Sequence changes in a minibinder against a Streptomyces SMI1/KNR4 family protein

The site considered here, on an SMI1/KNR4 family protein from Streptomyces, is rich in glycine and acidic residues. A binder must therefore pair with exposed backbone and accommodate negative charge, with only scattered aromatic side chains to pack against. All structures and all effects of sequence changes are computed, not measured.

Target sequence, possibly one domain of the protein: MDGFELKYGFPPGDNQALLVEDGQRAVAALTDSSPVATDLVTFYRSIHEVVLADVGNGYWIDSVDGVLVMLAEYGPVHVGEDLDGLVIGSDGGGWSYVVATDGTVWRTQTATWDEHDLDLVADDLRLLLELLEHSVTRFIATGEPGFV

Starting binder, 94 residues: GREVRAYGYAIDPKTGKIYRGRWEASLDGDTLTITIYDRRRGKETTYDVVIDDLNSANVKRISDDILYVEDDIPDVFSDDPDDRLTVRQRIYLQ

Predicted structure:
Amino acid sequence: MDGFELKYGFPPGDNQALLVEDGQRAVAALTDSSPVATDLVTFYRSIHEVVLADVGNGYWIDSVDGVLVMLAEYGPVHVGEDLDGLVIGSDGGGWSYVVATDGTVWRTQTATWDEHDLDLVADDLRLLLELLEHSVTRFIATGEPGFV
Amino acid sequence: GREVRAYGYAIDPKTGKIYRGRWEASLDGDTLTITIYDRRRGKETTYDVVIDDLNSANVKRISDDILYVEDDIPDVFSDDPDDRLTVRQRIYLQ
């Protein structure tokens, strides 16, 4: 992130990944509210949120509180016939990231969440995070949009 | 106009709150139209950026195909008609 301003002439804005202060409490709140993939539990034990507003397409992974607000307001995303998922974040192009209970990661349009096709983005959260890291690295080096 | 890719957000400069909703952009001649949509409230706002003046303080050309736009727009999510949001958008002209 530190190279962004020098290369593109704008401050990086609110780009951060915040470590969680009490991961056990966050995970308990999440698992008490919904079935969740194991990888998502592992993620929120250590990471509070990811905010990369001015890098690549813009990327957000919300805190557990943000996930639970979306869940309470809109319910789970129905990814397939017996497969639900949680909206965990979005990009700057209007796509929400959804982690299904089997660990697969999907993308759907934010504004028409309940009416649109889902795109499989990654087989698991670890791969999504790798794609995100590569997208950030590519953007910092070249200014080109990333893989997600 | 034709649809172009827009990526970005709007931010309330008083609170730091970020609106990440749906972003649609279209280009019609020299006019770039950007729409911000907040799914939680079902509200949207639309504003125009005239790109025929690339020396505008609101527009920075990143490359031949990429613009960065930073502009203040009315905050349609606020009950105060004087509130503003700062829009920060990367536009791929292709």
């Amino acid at each position: 992130m530190d190279g962004f301003e020098l290369k593109y002439g704008f401050p990086p804005g609110d780009n951060q990944a915040l470590l969680v202060e009490d991961g056990q409490r966050a995970v308990a709140a999440l698992t008490d509210s919904s079935p969740v993939a194991t990888d998502l539990v592992t993620f929120y034990r250590s990471i509070h949120e990811v905010v990369l507003a001015d890098v690549g397409n813009g990327y957000w992974i919300d805190s557990v509180d943000g996930v639970l607000v979306m869940l309470a307001e809109y319910g789970p995303v129905h990814v397939g016939e017996d497969l639900d998922g949680l909206v965990i974040g979005s990009d700057g192009g209007g796509w929400s990231y959804v982690v299904a209970t089997d660990g697969t990661v999907w993308r759907t349009q934010t504004a028409t969440w309940d009416e649109h096709d889902l795109d499989l983005v990654a087989d698991d959260l670890r791969l999504l995070l790798e794609l995100l890291e590569h997208s950030v690295t590519r953007f910092i080096a070249t200014g080109e949009p990333g893989f997600v | 106009g034709r649809e172009v890719r827009a990526y970005g957000y709007a931010i309330d400069p008083k609170t730091g709150k970020i609106y990440r909703g749906r972003w649609e952009a279209s280009l019609d001649g020299d006019t770039l139209t950007i729409t911000i949509y907040d799914r939680r409230r079902g509200k949207e706002t639309t504003y125009d950026v005239v790109i025929d003046d690339l020396n505008s303080a609101n527009v920075k050309r990143i490359s031949d195909d990429i613009l960065y736009v930073e502009d203040d727009i009315p905050d349609v999510f606020s009950d105060d008609p004087d509130d503003r949001l700062t829009v920060r958008q990367r536009i791929y002209l292709q």

All mutations are in the binder. Each variant is made from and compared with the parent sequence, the best design up to that point. The first parent is the starting binder, which has no reliable modelled placement on the target.

1. Y37A/K60A shortens two strand residues, neither of which has assignable contacts. The predicted call is worse, and the parent is kept. The variant also lacks a reliable placement, so contacts cannot explain the difference.

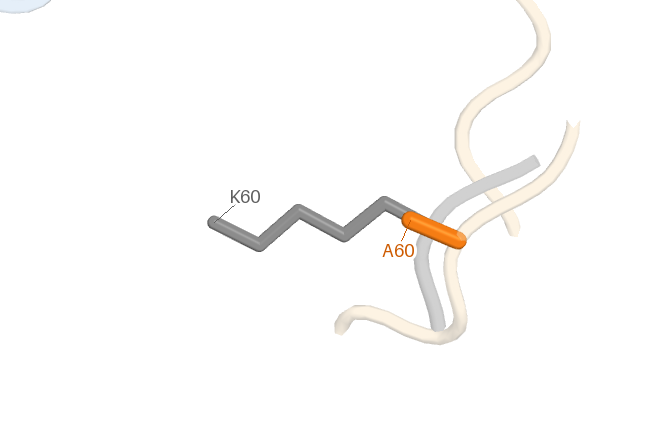
K60A, with the old binder laid onto the new pose and no target residue near enough to draw; close-ups show old side chains in gray, new ones in orange and target residues in blue. Only one of the repeated predictions is pictured each time, with dashes for its possible hydrogen bonds; the text follows the consensus of the predictions, so the two can differ.

2. R5Q removes a positive charge from the first strand, again with no known contacts. Predicted binding strength grows greatly, and this variant becomes the parent. The binder now docks in a defined way, yet Q5 makes no consistent contact with the target, so the benefit is probably indirect.

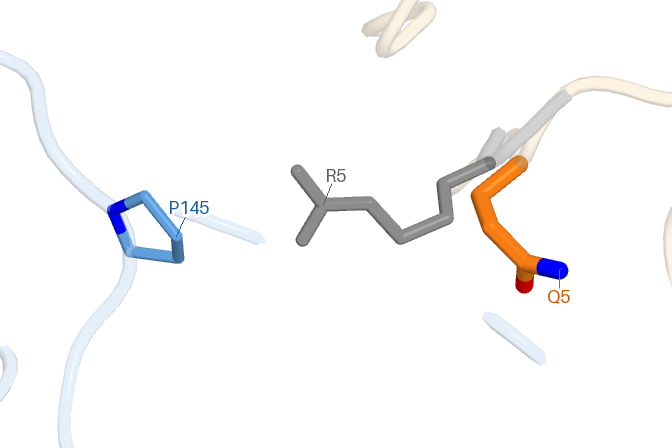
R5Q, shown with target P145.

3. I66A/Y92M alters I66, which has no stable target contact, and Y92, which hydrogen-bonds to target N57 and lies against N57 and P145. The model reads this as a large loss for binding, and the parent stands. The docking becomes uncertain. Losing a ring that rests on proline is a plausible cause, although I66A may contribute.

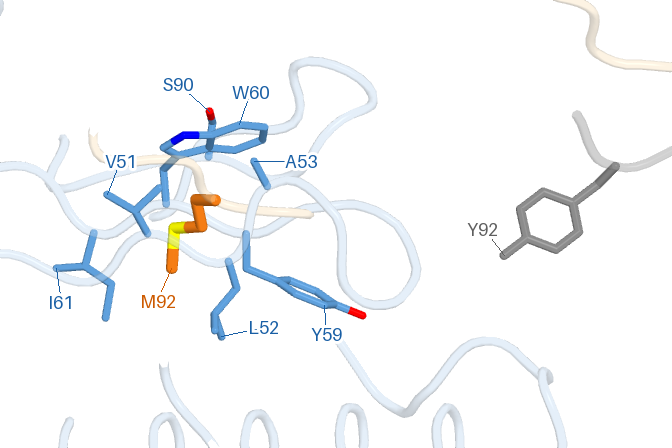
Y92M, laid onto the earlier pose, with target residues including A53, W60 and S90.

4. Y7H/W23L changes two aromatics: Y7 rests on target N57, D91, G92 and G93, while W23 grazes G92 and G93. The prediction is far worse, and both are discarded. No dependable pose remains. Glycines leave flat backbone exposed, which smaller side chains may cover poorly, but the two effects cannot be separated.

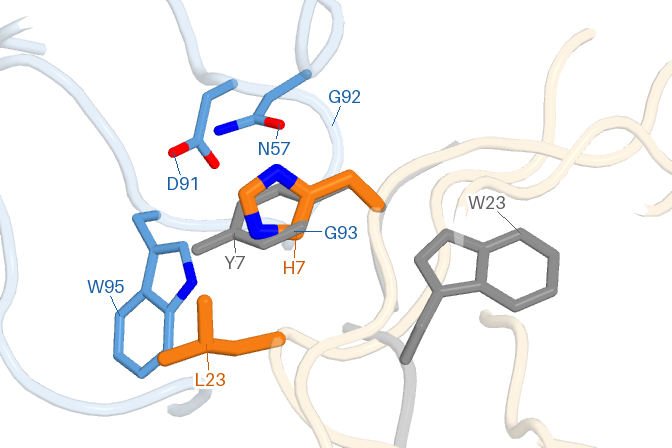
Y7H/W23L, laid onto the earlier pose, with target N57, D91, G92, G93 and W95.

5. Y92F removes only the hydroxyl from the tyrosine that hydrogen-bonds to target N57 and contacts P145. Computed binding strength shrinks sharply, so Y92 stays. The variant has no settled placement, suggesting that this parent depends on the hydrogen bond to N57.

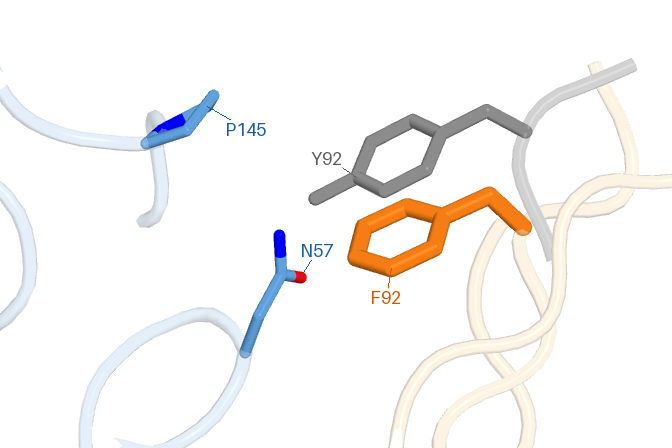
Y92F, shown with target N57 and P145.

6. R40H/Y92F pairs the same hydroxyl removal with a change to loop residue R40, which brushes target E73 and Y74. This is predicted to be a large loss for binding, and the parent is unchanged. The docking is again unresolved. Y92F alone suffices for that, so little can be learned about H40.

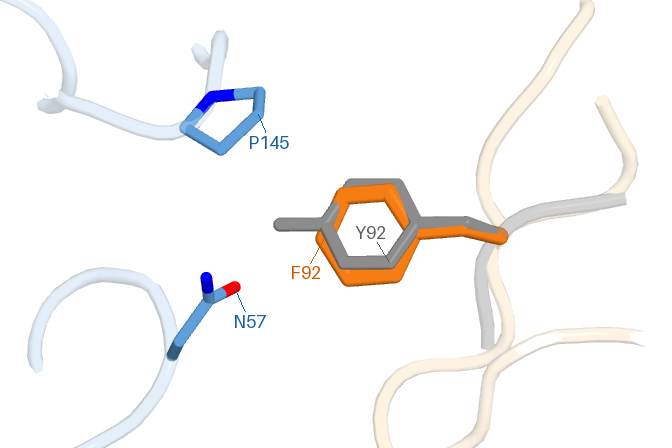
Y92F from the double variant, laid onto the earlier pose, with target N57 and P145.

7. R40F places an aromatic ring where arginine lightly touches target E73 and Y74. The predicted call is no appreciable difference, and R40 is retained. F40 lies against target M70 and Y74, perhaps trading a weak polar contact for a nonpolar one of similar value.

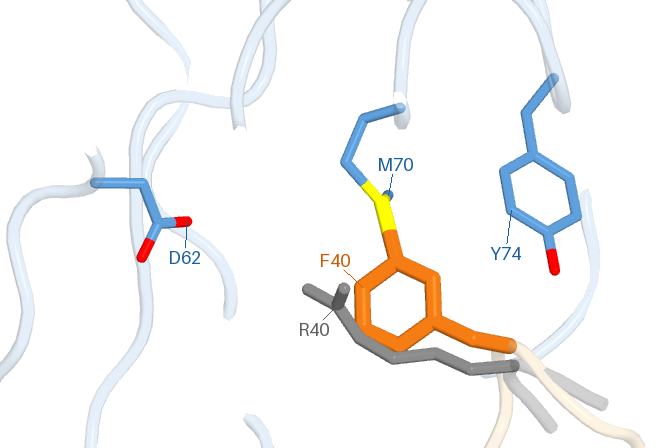
R40F, shown with target D62, M70 and Y74.

8. Y92K puts a flexible, charged chain in place of the ring that meets target N57 and P145. Modelled binding strength falls steeply, and the parent is kept. The binder no longer docks with any certainty. Lysine can donate hydrogen bonds, but presumably cannot reproduce tyrosine's geometry or flat surface.

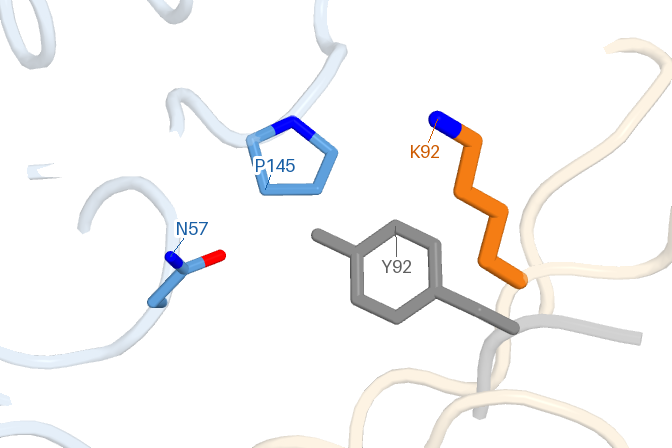
Y92K, shown with target N57 and P145.

9. G21P/I66L changes a loop glycine that skims target G92, G93 and G94, together with I66, which has no lasting contact. The model indicates a gain for binding, and the variant becomes the parent. P21 lightly touches target G93 and G94, and L66 just reaches F139 and G143. Binder W23 now rests on target G93, while binder R90 contacts D54 and moves its hydrogen bond from the backbone of target G143 to that of A53. Two other hydrogen bonds disappear, from the binder R39 backbone to target Y74 and from binder Y92 to target N57. Proline may stiffen the loop and leucine may help reseat the binder, but neither is tested alone.

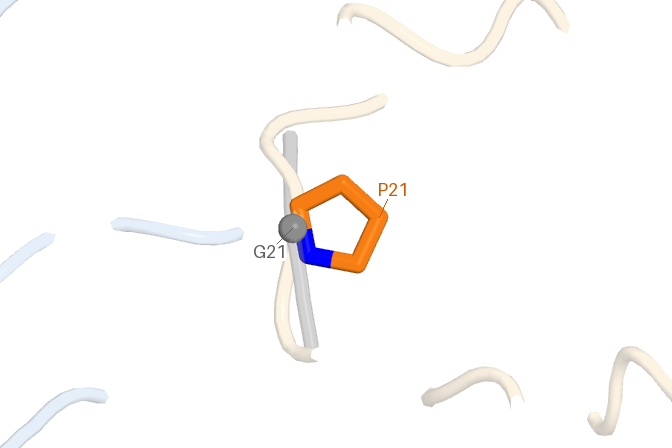
G21P, with no target residue near enough to draw.

10. E3P/Y92F alters loop residue E3, which lacks a persistent target contact, and Y92, which now hydrogen-bonds to the backbone of target G143 and lies on E144 and P145. The prediction is better, and both mutations are carried forward. P3 has no regular contact either, while F92 packs against target F139, E144 and P145. The contrast with variants 5 and 6 suggests that the hydroxyl is dispensable once it no longer pairs with N57. E3P may, however, account for some or all of the gain.

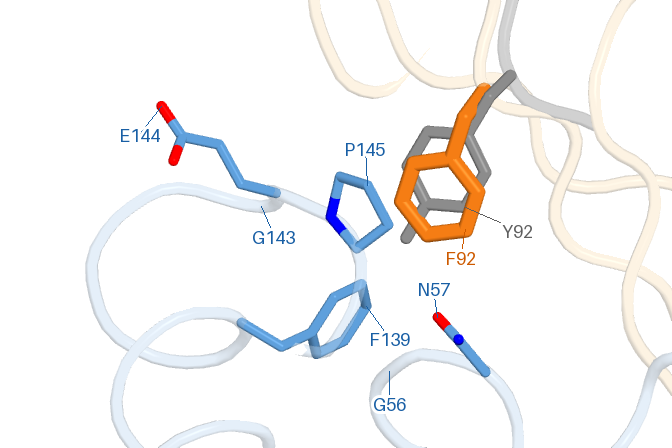
Y92F, shown with target residues including F139, G143, E144 and P145.

11. G8K/R90K changes G8, whose backbone hydrogen-bonds to that of target G92, and R90, which hydrogen-bonds to the backbone of target A53 and G56 and lies against D54 and F139. Predicted binding strength shrinks greatly, and the parent stands. The defined pose is lost. A side chain at position 8 may crowd the backbone pairing, and lysine lacks arginine's broad array of donors; either could be responsible.

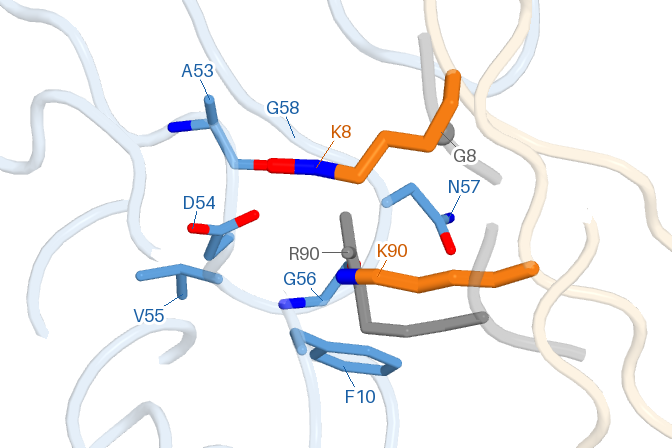
G8K/R90K, shown with target residues including A53, D54, G56 and N57.

12. Y47F removes a hydroxyl from a strand residue with no consistent target contact. The computed effect on binding is essentially neutral, and Y47 is kept. F47 likewise does not engage the target, which probably explains the tolerance.

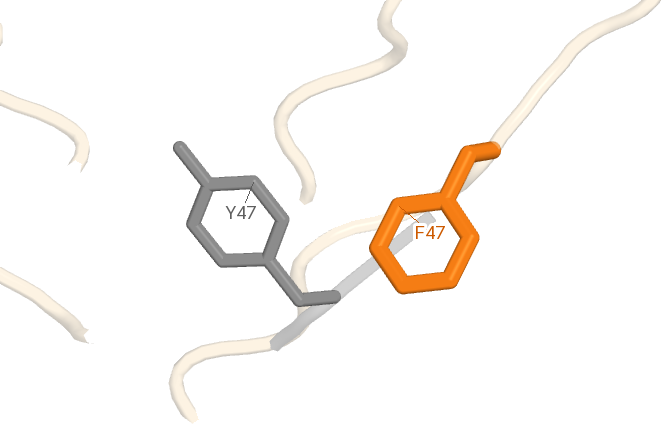
Y47F, with the old binder laid onto the new pose and no target residue near enough to draw.

13. A6L/F92L enlarges A6, which grazes target G92 and G93, and replaces the ring lying on target F139, E144 and P145. The predicted call is far worse, and neither is adopted. L6 makes the same slight contacts, but L92 keeps only P145, and binder R90 loses its packing on target F139. This points to a need for a ring at position 92, without excluding an effect of A6L.

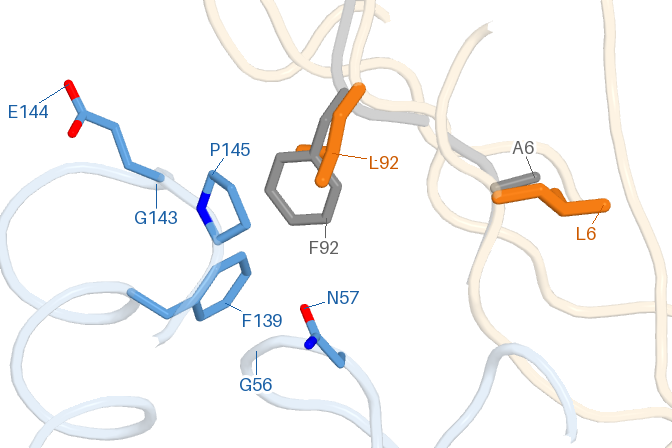
A6L/F92L, shown with target residues including F139, E144 and P145.

14. Y7K/G8S changes the tyrosine covering target N57, G92 and G93 and the glycine paired with the G92 backbone. Expected binding strength drops sharply, and the parent is retained. No reliable placement survives. The close approach to the target loop may need the flat ring, the absence of a neighboring side chain, or both.

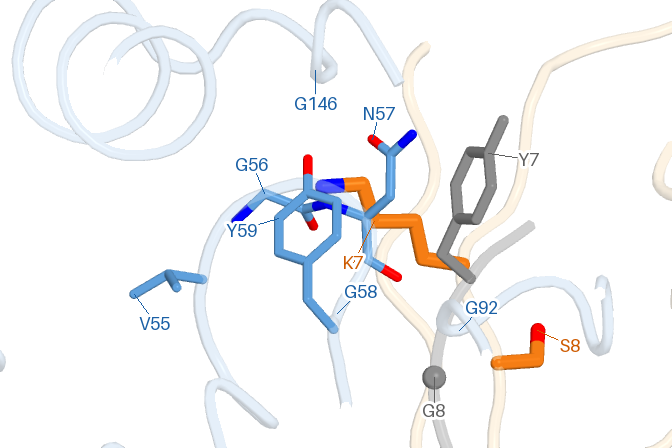
Y7K/G8S, laid onto the earlier pose, with target residues including G56, N57 and G92.

15. Y7Q/R90K replaces the ring on target N57, G92 and G93 and the arginine that engages target A53, D54, G56 and F139. The model reads this as a large loss for binding, so the parent stays. Q7 still contacts N57 and G92 and adds a hydrogen bond to the G93 backbone. K90, however, keeps only F139, and binder Y9 loses its packing on target D54. The new bond apparently cannot offset the missing ring and the contacts lost around D54.

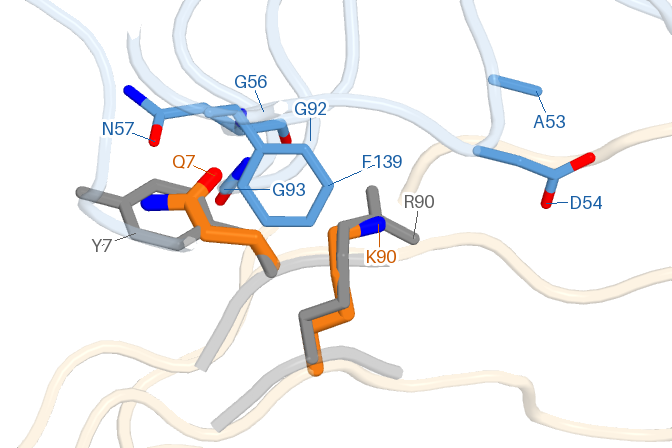
Y7Q/R90K, shown with target A53, D54, G56, N57, G92, G93 and F139.

16. R20F/R22T removes two loop arginines. R20 lies on target W60, forms a salt bridge with D62 and hydrogen-bonds to S90, whereas R22 only brushes G93 and G94. The prediction is far worse, and both arginines are kept. The pose becomes uncertain. R20F is the likelier cause, since phenylalanine can pack but cannot make either polar interaction, though it is not isolated.

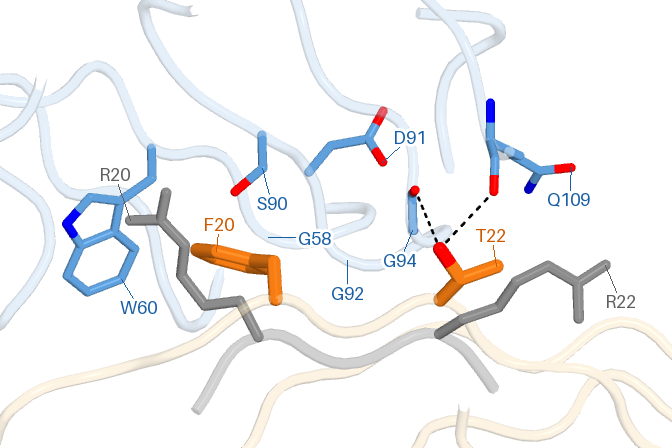
R20F/R22T, shown with target residues including W60, S90 and G94.

17. R88M/R90K changes R88, which has no stable target contact, and R90, which bridges the backbone of target A53 and G56 beside D54 and F139. Predicted binding strength shrinks greatly, and the parent stands. The variant has no dependable placement. All three variants containing R90K fare much worse, which suggests that positive charge alone is insufficient, although each carries a second mutation.

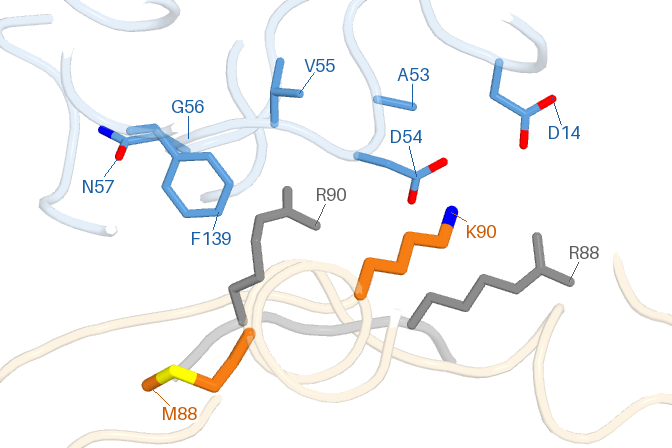
R88M/R90K, laid onto the earlier pose, with target residues including A53, D54, G56 and F139.

The best design is variant 10, which carries E3P/R5Q/G21P/I66L/Y92F. It has a confidently modelled interface and is predicted to bind far better than the starting binder.

Final binder: GRPVQAYGYAIDPKTGKIYRPRWEASLDGDTLTITIYDRRRGKETTYDVVIDDLNSANVKRISDDLLYVEDDIPDVFSDDPDDRLTVRQRIFLQ

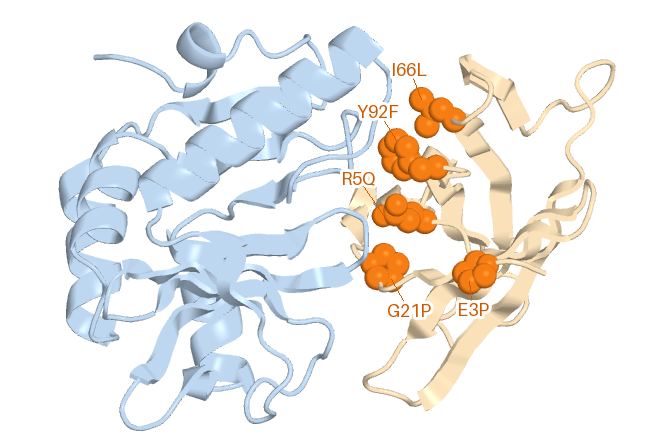
The whole final complex, with the target in pale blue, the binder in pale orange and side chains that differ from the start as orange spheres.

The predictions favor a binder that meets the target's G92–G94 stretch with backbone hydrogen bonds and flat rings. Binder G8 and P21 pair with the backbone of target G92 and G94, respectively, while Y7 and W23 lie over the glycines and W23 also hydrogen-bonds to G92. The acidic regions are met by side chains that both pack and donate hydrogen bonds: binder R20 at target W60, D62 and S90, Y9 at A53, D54 and W60, and R90 at A53, D54, G56 and F139. Binder L66 and F92 cover target F139, with F92 extending to E144 and P145.

Position 92 appears to need an aromatic ring, with a hydroxyl when it pairs with target N57. Glutamine is favored over arginine at position 5, for reasons the contacts do not reveal. Binder R40 forms a salt bridge with target E73 and a hydrogen bond to Y74 in the final model, but tolerates phenylalanine in an earlier parent. On evidence largely from paired mutations, the predictions disfavor smaller or flexible replacements for the rings at 7, 23 and 92, a side chain at 8, loss of arginine at 20, and lysine at 90.